# A minibinder against a short-chain dehydrogenase

The starting design was an 86-residue minibinder that rested a helix and a strand against a short-chain dehydrogenase.

Target: MGQTGVGFPTLTHYSASKGGIVGMTETLALELAPYNIRVNAISPGAIETPMINSLKADSKTMEGILARIPLHRVGKPEEVSNLVLFLASDASSYMTGSTVVIDGGWLAT

Starting binder: PSDEEVERAFREALRGVIDDEEGERVLRAIVRLYREARRSSDEEEVLRKDAEILRLMARLAKRKGVKKGVLIMVPKRGDIIILTFQ

Here is the predicted structure of the unmutated complex.
Amino acid sequence: MGQTGVGFPTLTHYSASKGGIVGMTETLALELAPYNIRVNAISPGAIETPMINSLKADSKTMEGILARIPLHRVGKPEEVSNLVLFLASDASSYMTGSTVVIDGGWLAT
Amino acid sequence: PSDEEVERAFREALRGVIDDEEGERVLRAIVRLYREARRSSDEEEVLRKDAEILRLMARLAKRKGVKKGVLIMVPKRGDIIILTFQ
């Protein structure tokens, strides 16, 4: 009964050991490609939010965070939204199963 | 985002495929799973619930014959998952 909605057997043994979202995205992309459904993910770094704005009052903490980001700033929400639009559009029609990092270079360090 | 914002986002994204009682029931299950995943500190549980949400969303769209559209889901950690129907 509870398995009637799962026509994708590979998801039943999905594991977080491969970075969680990356593995899930790849698995769903493979299973949904026959239905002309692309599945991609965005992994943002530090993006301007109310929580980040509250940290700006603690300039020493903010400086420590920014020192670890090669672009030396947090990202803007619109920068993430632009990537969403790209992945949702035909401009990315050959992309499925990808996790795209947008983090100002954080993970490259 | 608040629970109400999450439900509104799912309802808007699934507009046109939740036009019957079964669709509403599945939407409620999706929203419940999202809330539970957001509250959980068990990473494997979160991923399992996120995967179930995405599977339910795809099933609804397939049931209604969706030919073109986009579904966007934001898991607990701030990643963004995009299903693009072509």

The binder's third helix laid Leu47, Asp50, Ala51, Leu54, Ala58 and Lys62 along the target from Gly20 to Tyr35. Its second strand ran along the edge of the target's sheet, with Ile80, Ile82, Thr84 and Gln86 making backbone hydrogen bonds to target Ile42, Asn40, Arg38 and Asn36. Binder Lys68 formed a salt bridge with target Asp90. All structures and outcomes here were computed, not measured.

## The third helix and the edge strand

Round 1 changed Ala58 to Tyr and Ile81 to Leu, and the variant was predicted to bind less avidly than the starting design. Ala58 had touched target Leu32, while Ile81 had lain against target Met24 and Ala41. The variant had no reliable placement, so its contacts could not explain the loss.

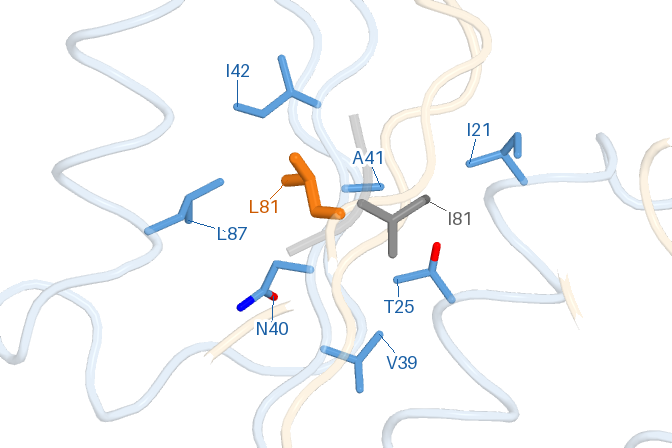
Ile81 to Leu, laid onto the earlier pose near target Ile21, Val39 and Ala41, with the old side chain gray, the new orange and the target blue. Throughout, dashed lines are the polar contacts of just the one model drawn; the text follows the consensus of the predictions, so the two can differ.

Round 2 paired Leu54 to Met with Ile81 to Leu, and predicted binding strength again fell. Leu54 had rested on target Leu28, but this pose was also uncertain. The shared mutation was a suspect, since leucine suits strands less well than isoleucine, though neither round isolated it.

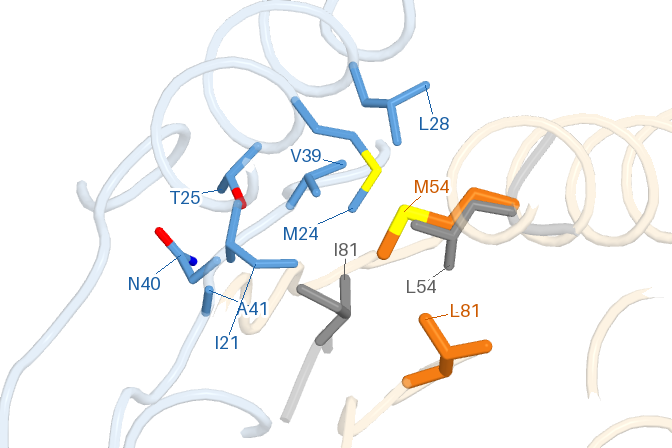
Leu54 to Met and Ile81 to Leu, laid onto the earlier pose near target Met24, Leu28 and Ala41.

Round 3 brought Asp50 to Glu and Ile82 to Val, and the modelled hold was firmer. Glu50 only grazed target Met24. Val82 kept the backbone bond and its contact with target Leu87 but gave up Ile42, Val84 and Ala88, while binder Ile72 reached target Val84 and Pro75 reached target Ile21. A smaller side chain may have let its neighbors settle closer. Both mutations entered the running best.

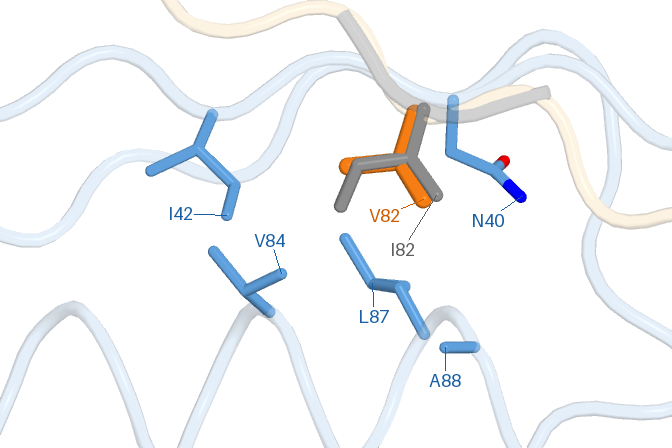
Ile82 to Val among target Asn40, Ile42, Val84, Leu87 and Ala88.

Round 4 tried Asp79 to Asn, which was expected to leave binding unchanged. Either side chain sat against target Ile21 and Ser43, suggesting that the charge mattered little. The running best kept Asp79.

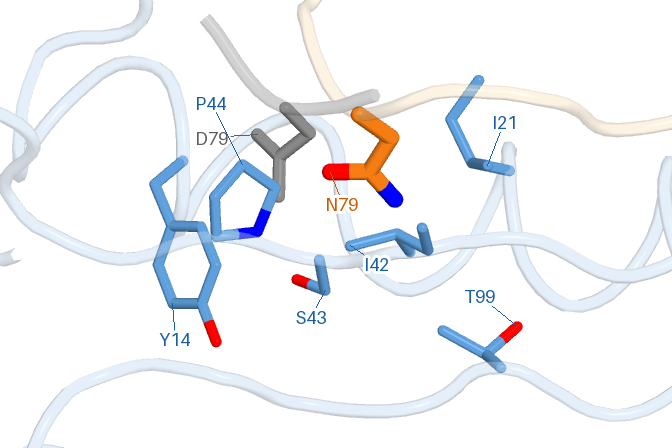
Asp79 to Asn near target Ile21 and Ser43.

In round 5, with Ala51 changed to Gly, the complex was predicted to form less readily. The alanine methyl had nestled against target Met24 and Leu28, which glycine scarcely reached. Lost hydrophobic contact and a more flexible helix probably both contributed.

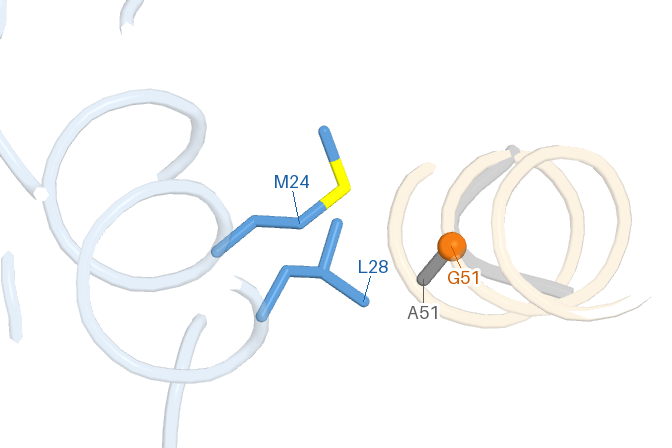
Ala51 to Gly opposite target Met24 and Leu28.

## The periphery and the sheet pairing

Round 6 made Ala29 to Arg, a variant likely to bind about as well as the running best. Neither residue, on the binder's second helix, made lasting contact with the target, and the mutation was not kept.

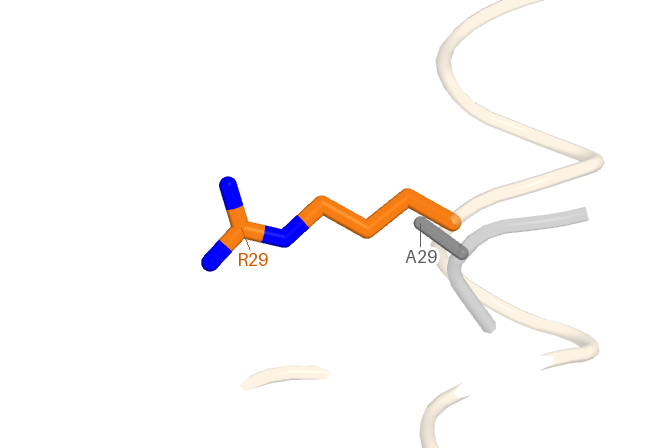
Ala29 to Arg, with no target residue near enough to draw.

Round 7 combined Lys68 to Asn with Val82 back to Ile, and computed binding strength was lower. Asn68 lost the salt bridge to target Asp90. Ile82 regained target Ile42 and Val84, but the pose shifted and binder Ile72 left Val84. Crowding was plausible, although the two effects could not be separated.

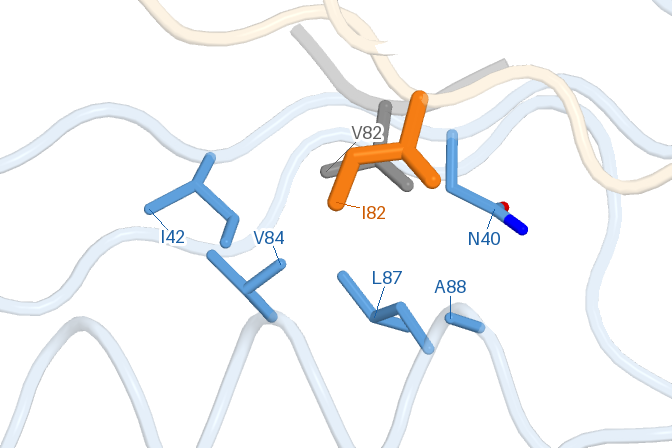
Val82 to Ile beside target Ile42, Val84 and Leu87.

Round 8 introduced Glu44 to His and Gln86 to Leu, and the predicted hold was far looser. Glu44 had no regular partner, and Gln86 had bonded to target Asn36 through its backbone. With no trustworthy pose, the cause stayed unclear.

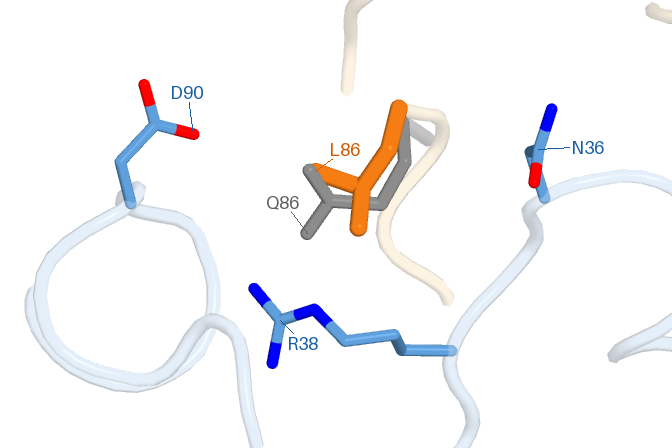
Gln86 to Leu near target Asn36, Arg38 and Asp90.

Round 9 tested Ala51 to Asp with Ile80 to Val, a pair expected to weaken binding greatly. Val80 kept its backbone bond and leaned on target Ile42. Asp51 touched target Met24 but lost Leu28, and binder Ile81 left target Ala41. I suspected the cost of putting a charge against a hydrophobic patch, though it was not tested alone.

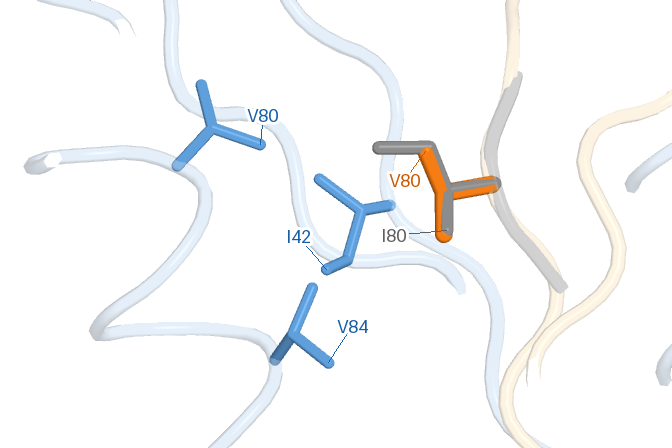
Ile80 to Val near target Ile42, Val80 and Val84.

## The first strand and the helical face

Round 10 changed Lys62 to Leu and Ile72 to Tyr, and the complex was predicted to form far more readily. Leu62 kept target Tyr35 and added Ile37, a fitting environment for an uncharged, hydrophobic side chain. The pose shifted, and Tyr72 exchanged target Val84 for Gly5 and Val6, where a broad ring could lie against the chain. Both were carried forward, sharing the credit.

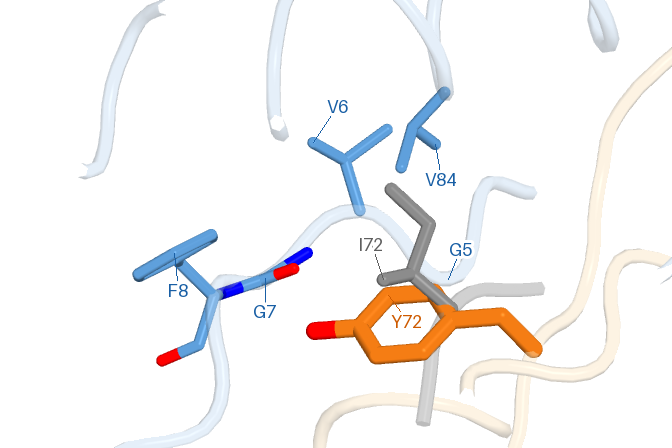
Ile72 to Tyr with target Gly5, Val6, Phe8 and Val84.

Round 11 made Tyr72 to Val and Ile81 to Leu, and this variant was likely to bind far less avidly than the running best. In a shifted pose, Val72 lost target Gly5 and Val6 and merely brushed Val84. Leu81 added target Ile21 to its neighbors, while binder Asp79 stopped resting on target Ser43. Either the missing ring or the altered branching could have been responsible.

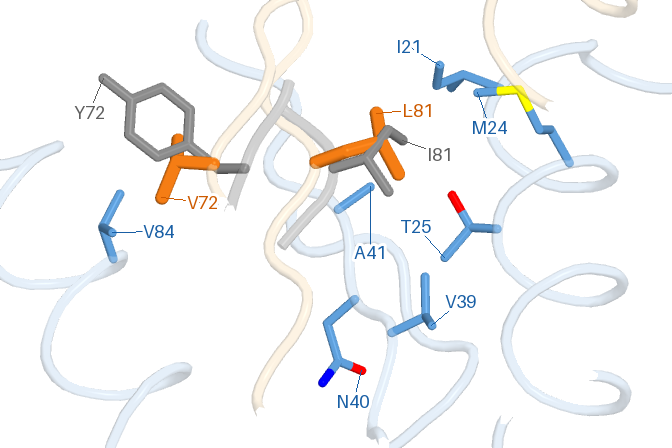
Tyr72 to Val and Ile81 to Leu with target Ile21, Met24, Ala41 and Val84.

Round 12 joined Pro75 to Glu with Gln86 to Leu, and modelled binding strength dropped sharply. Both positions kept their partners, target Ile21 for the former and Asn36 and Arg38 for the latter. Elsewhere, binder Leu47, Ala58 and Asp79 lost contact with target Ile21, Leu32 and Ser43, respectively. Removing proline may have loosened the loop, and leucine may have suited its polar surroundings poorly.

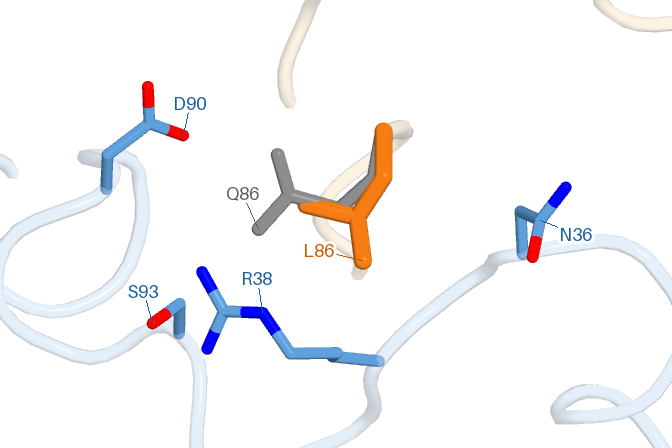
Gln86 to Leu beside target Asn36, Arg38, Asp90 and Ser93.

Round 13 tried Arg55 to Asn and Leu71 to Tyr, leaving a much looser predicted hold. Arg55 had lain across target Leu28 and formed a salt bridge with Glu31. As the pose moved, the short, neutral Asn55 met target Phe8 instead, and Tyr71 lost leucine's faint contact with target Gln3 and Gly5. The broken ion pair was a plausible contributor.

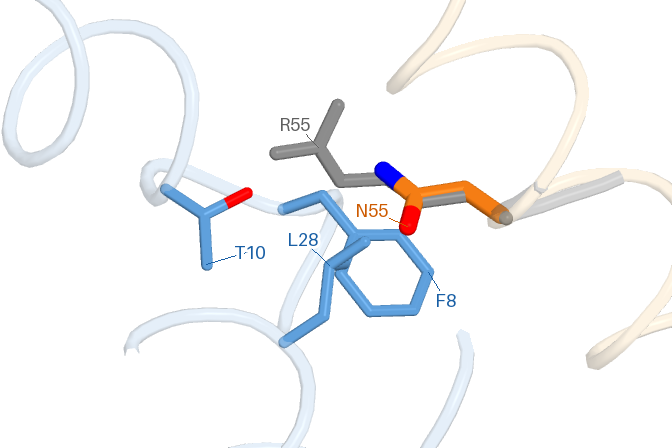
Arg55 to Asn near target Phe8, Thr10 and Leu28, with the old binder laid onto the new pose.

Round 14 made Ala13 to Gly and Leu71 to Ala, which were expected to weaken binding. Ala13, in the first helix, had made a backbone hydrogen bond to target Gln3. The pose shifted and neither replacement held onto the target. Trimming both side chains may also have loosened the binder's own fold.

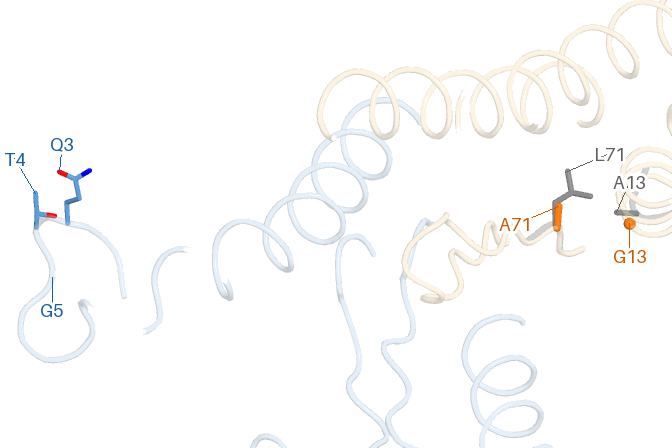
Ala13 to Gly and Leu71 to Ala near target Gln3, Thr4 and Gly5.

With Glu50 changed to Phe in round 15, the modelled complex formed far less readily. Glutamate had only skimmed target Ile21 and Met24, whereas the ring reached target Tyr14. Meanwhile binder Leu47 left target Ile21, and Asp79 lost its hydrogen bond to target Ser43. The added bulk seemed to disturb more useful contacts than it supplied.

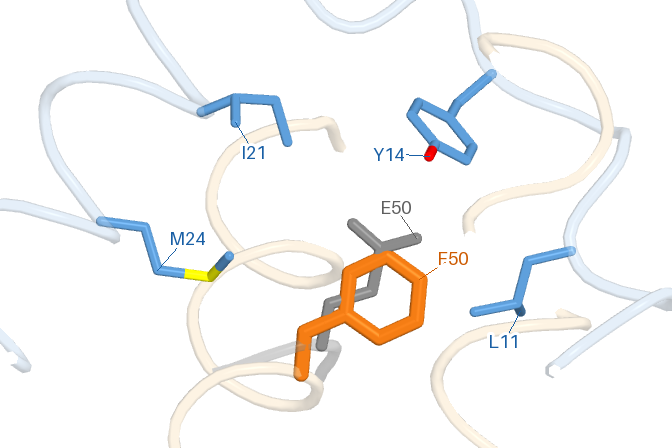
Glu50 to Phe among target Leu11, Tyr14, Ile21 and Met24.

## The loops and their neighbors

Round 16 tested Val74 to Leu, and the variant was predicted to bind about as well as the running best. The pose shifted and valine's contact with target Pro9 disappeared, suggesting that it was dispensable. Val74 stayed.

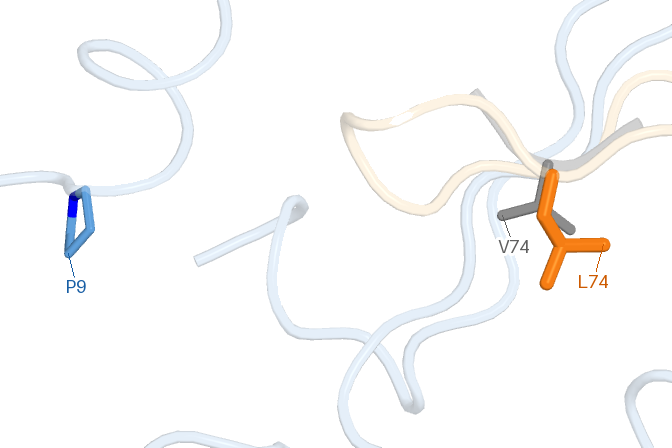
Val74 to Leu near target Pro9.

Round 17 combined Leu47 to Ile with Val66 to Met, and expected binding strength was lower. Ile47 added target Met24 to Gly20 and Ile21, while Met66 lost a marginal contact with target Gln3. In the shifted pose the helix gained contacts, but binder Lys68, Val70 and Pro75 parted from target Asp90, Ala88 and Ile21. That trade did not clearly explain the decline.

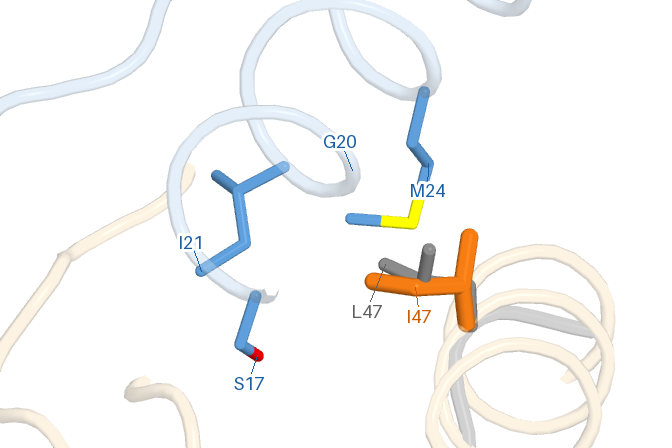
Leu47 to Ile beside target Ser17, Gly20, Ile21 and Met24.

Round 18 changed Lys68 to Arg, and the predicted hold was firmer. Arginine kept the charge, yet lost the salt bridge to target Asp90 and found no stable partner. The pose shifted, bringing binder Leu54, Leu71 and Val74 onto target Met24, Val84 and Ile21, while Val70, Pro75 and Leu83 each lost a contact. The benefit was presumably indirect, and the mutation was kept.

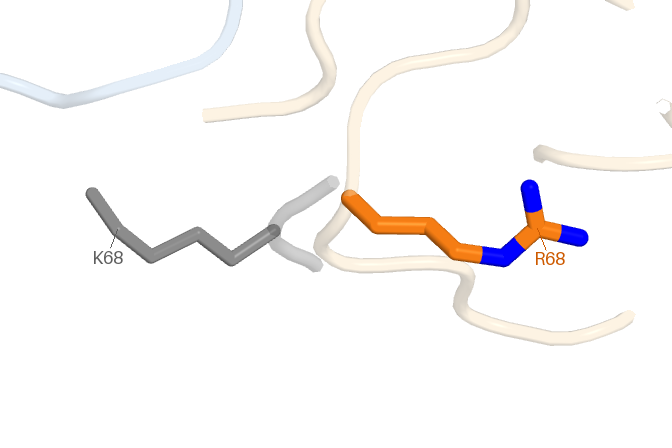
Lys68 to Arg, with the old binder laid onto the new pose and no target residue near enough to draw.

## What the target wants

The overall best carried Glu50, Leu62, Arg68, Tyr72 and Val82. It had a confidently modelled interface and was predicted to bind far better than the start.

Final binder: PSDEEVERAFREALRGVIDDEEGERVLRAIVRLYREARRSSDEEEVLRKEAEILRLMARLALRKGVKRGVLYMVPKRGDIIVLTFQ

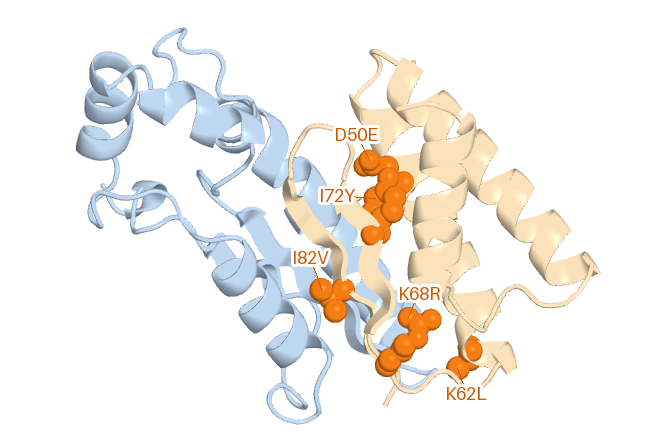
The final complex, with the target pale blue, the binder pale orange and the mutated side chains as orange spheres.

The predictions favored a binder strand paired with target Asn36 through Ile42, with branched hydrophobic side chains at 80 to 83 and a compact valine at 82. Alongside it, they favored a helix covering target Met24, Leu28, Leu32, Tyr35 and Ile37, using a small alanine at 51, leucines at 54 and 62, and Arg55 facing target Glu31. Tyr72 arrived with the largest predicted gain, although its contacts with target Gly5 and Val6 were not evident in the final model. Arginine was preferred at 68, even without a salt bridge.

The clearest things to avoid were glycine at 51 and phenylalanine at 50. Aspartate at 51, leucine at 81 or 86, and replacements for Arg55, Leu71 or Pro75 also accompanied weaker predicted binding, but only ever alongside another mutation.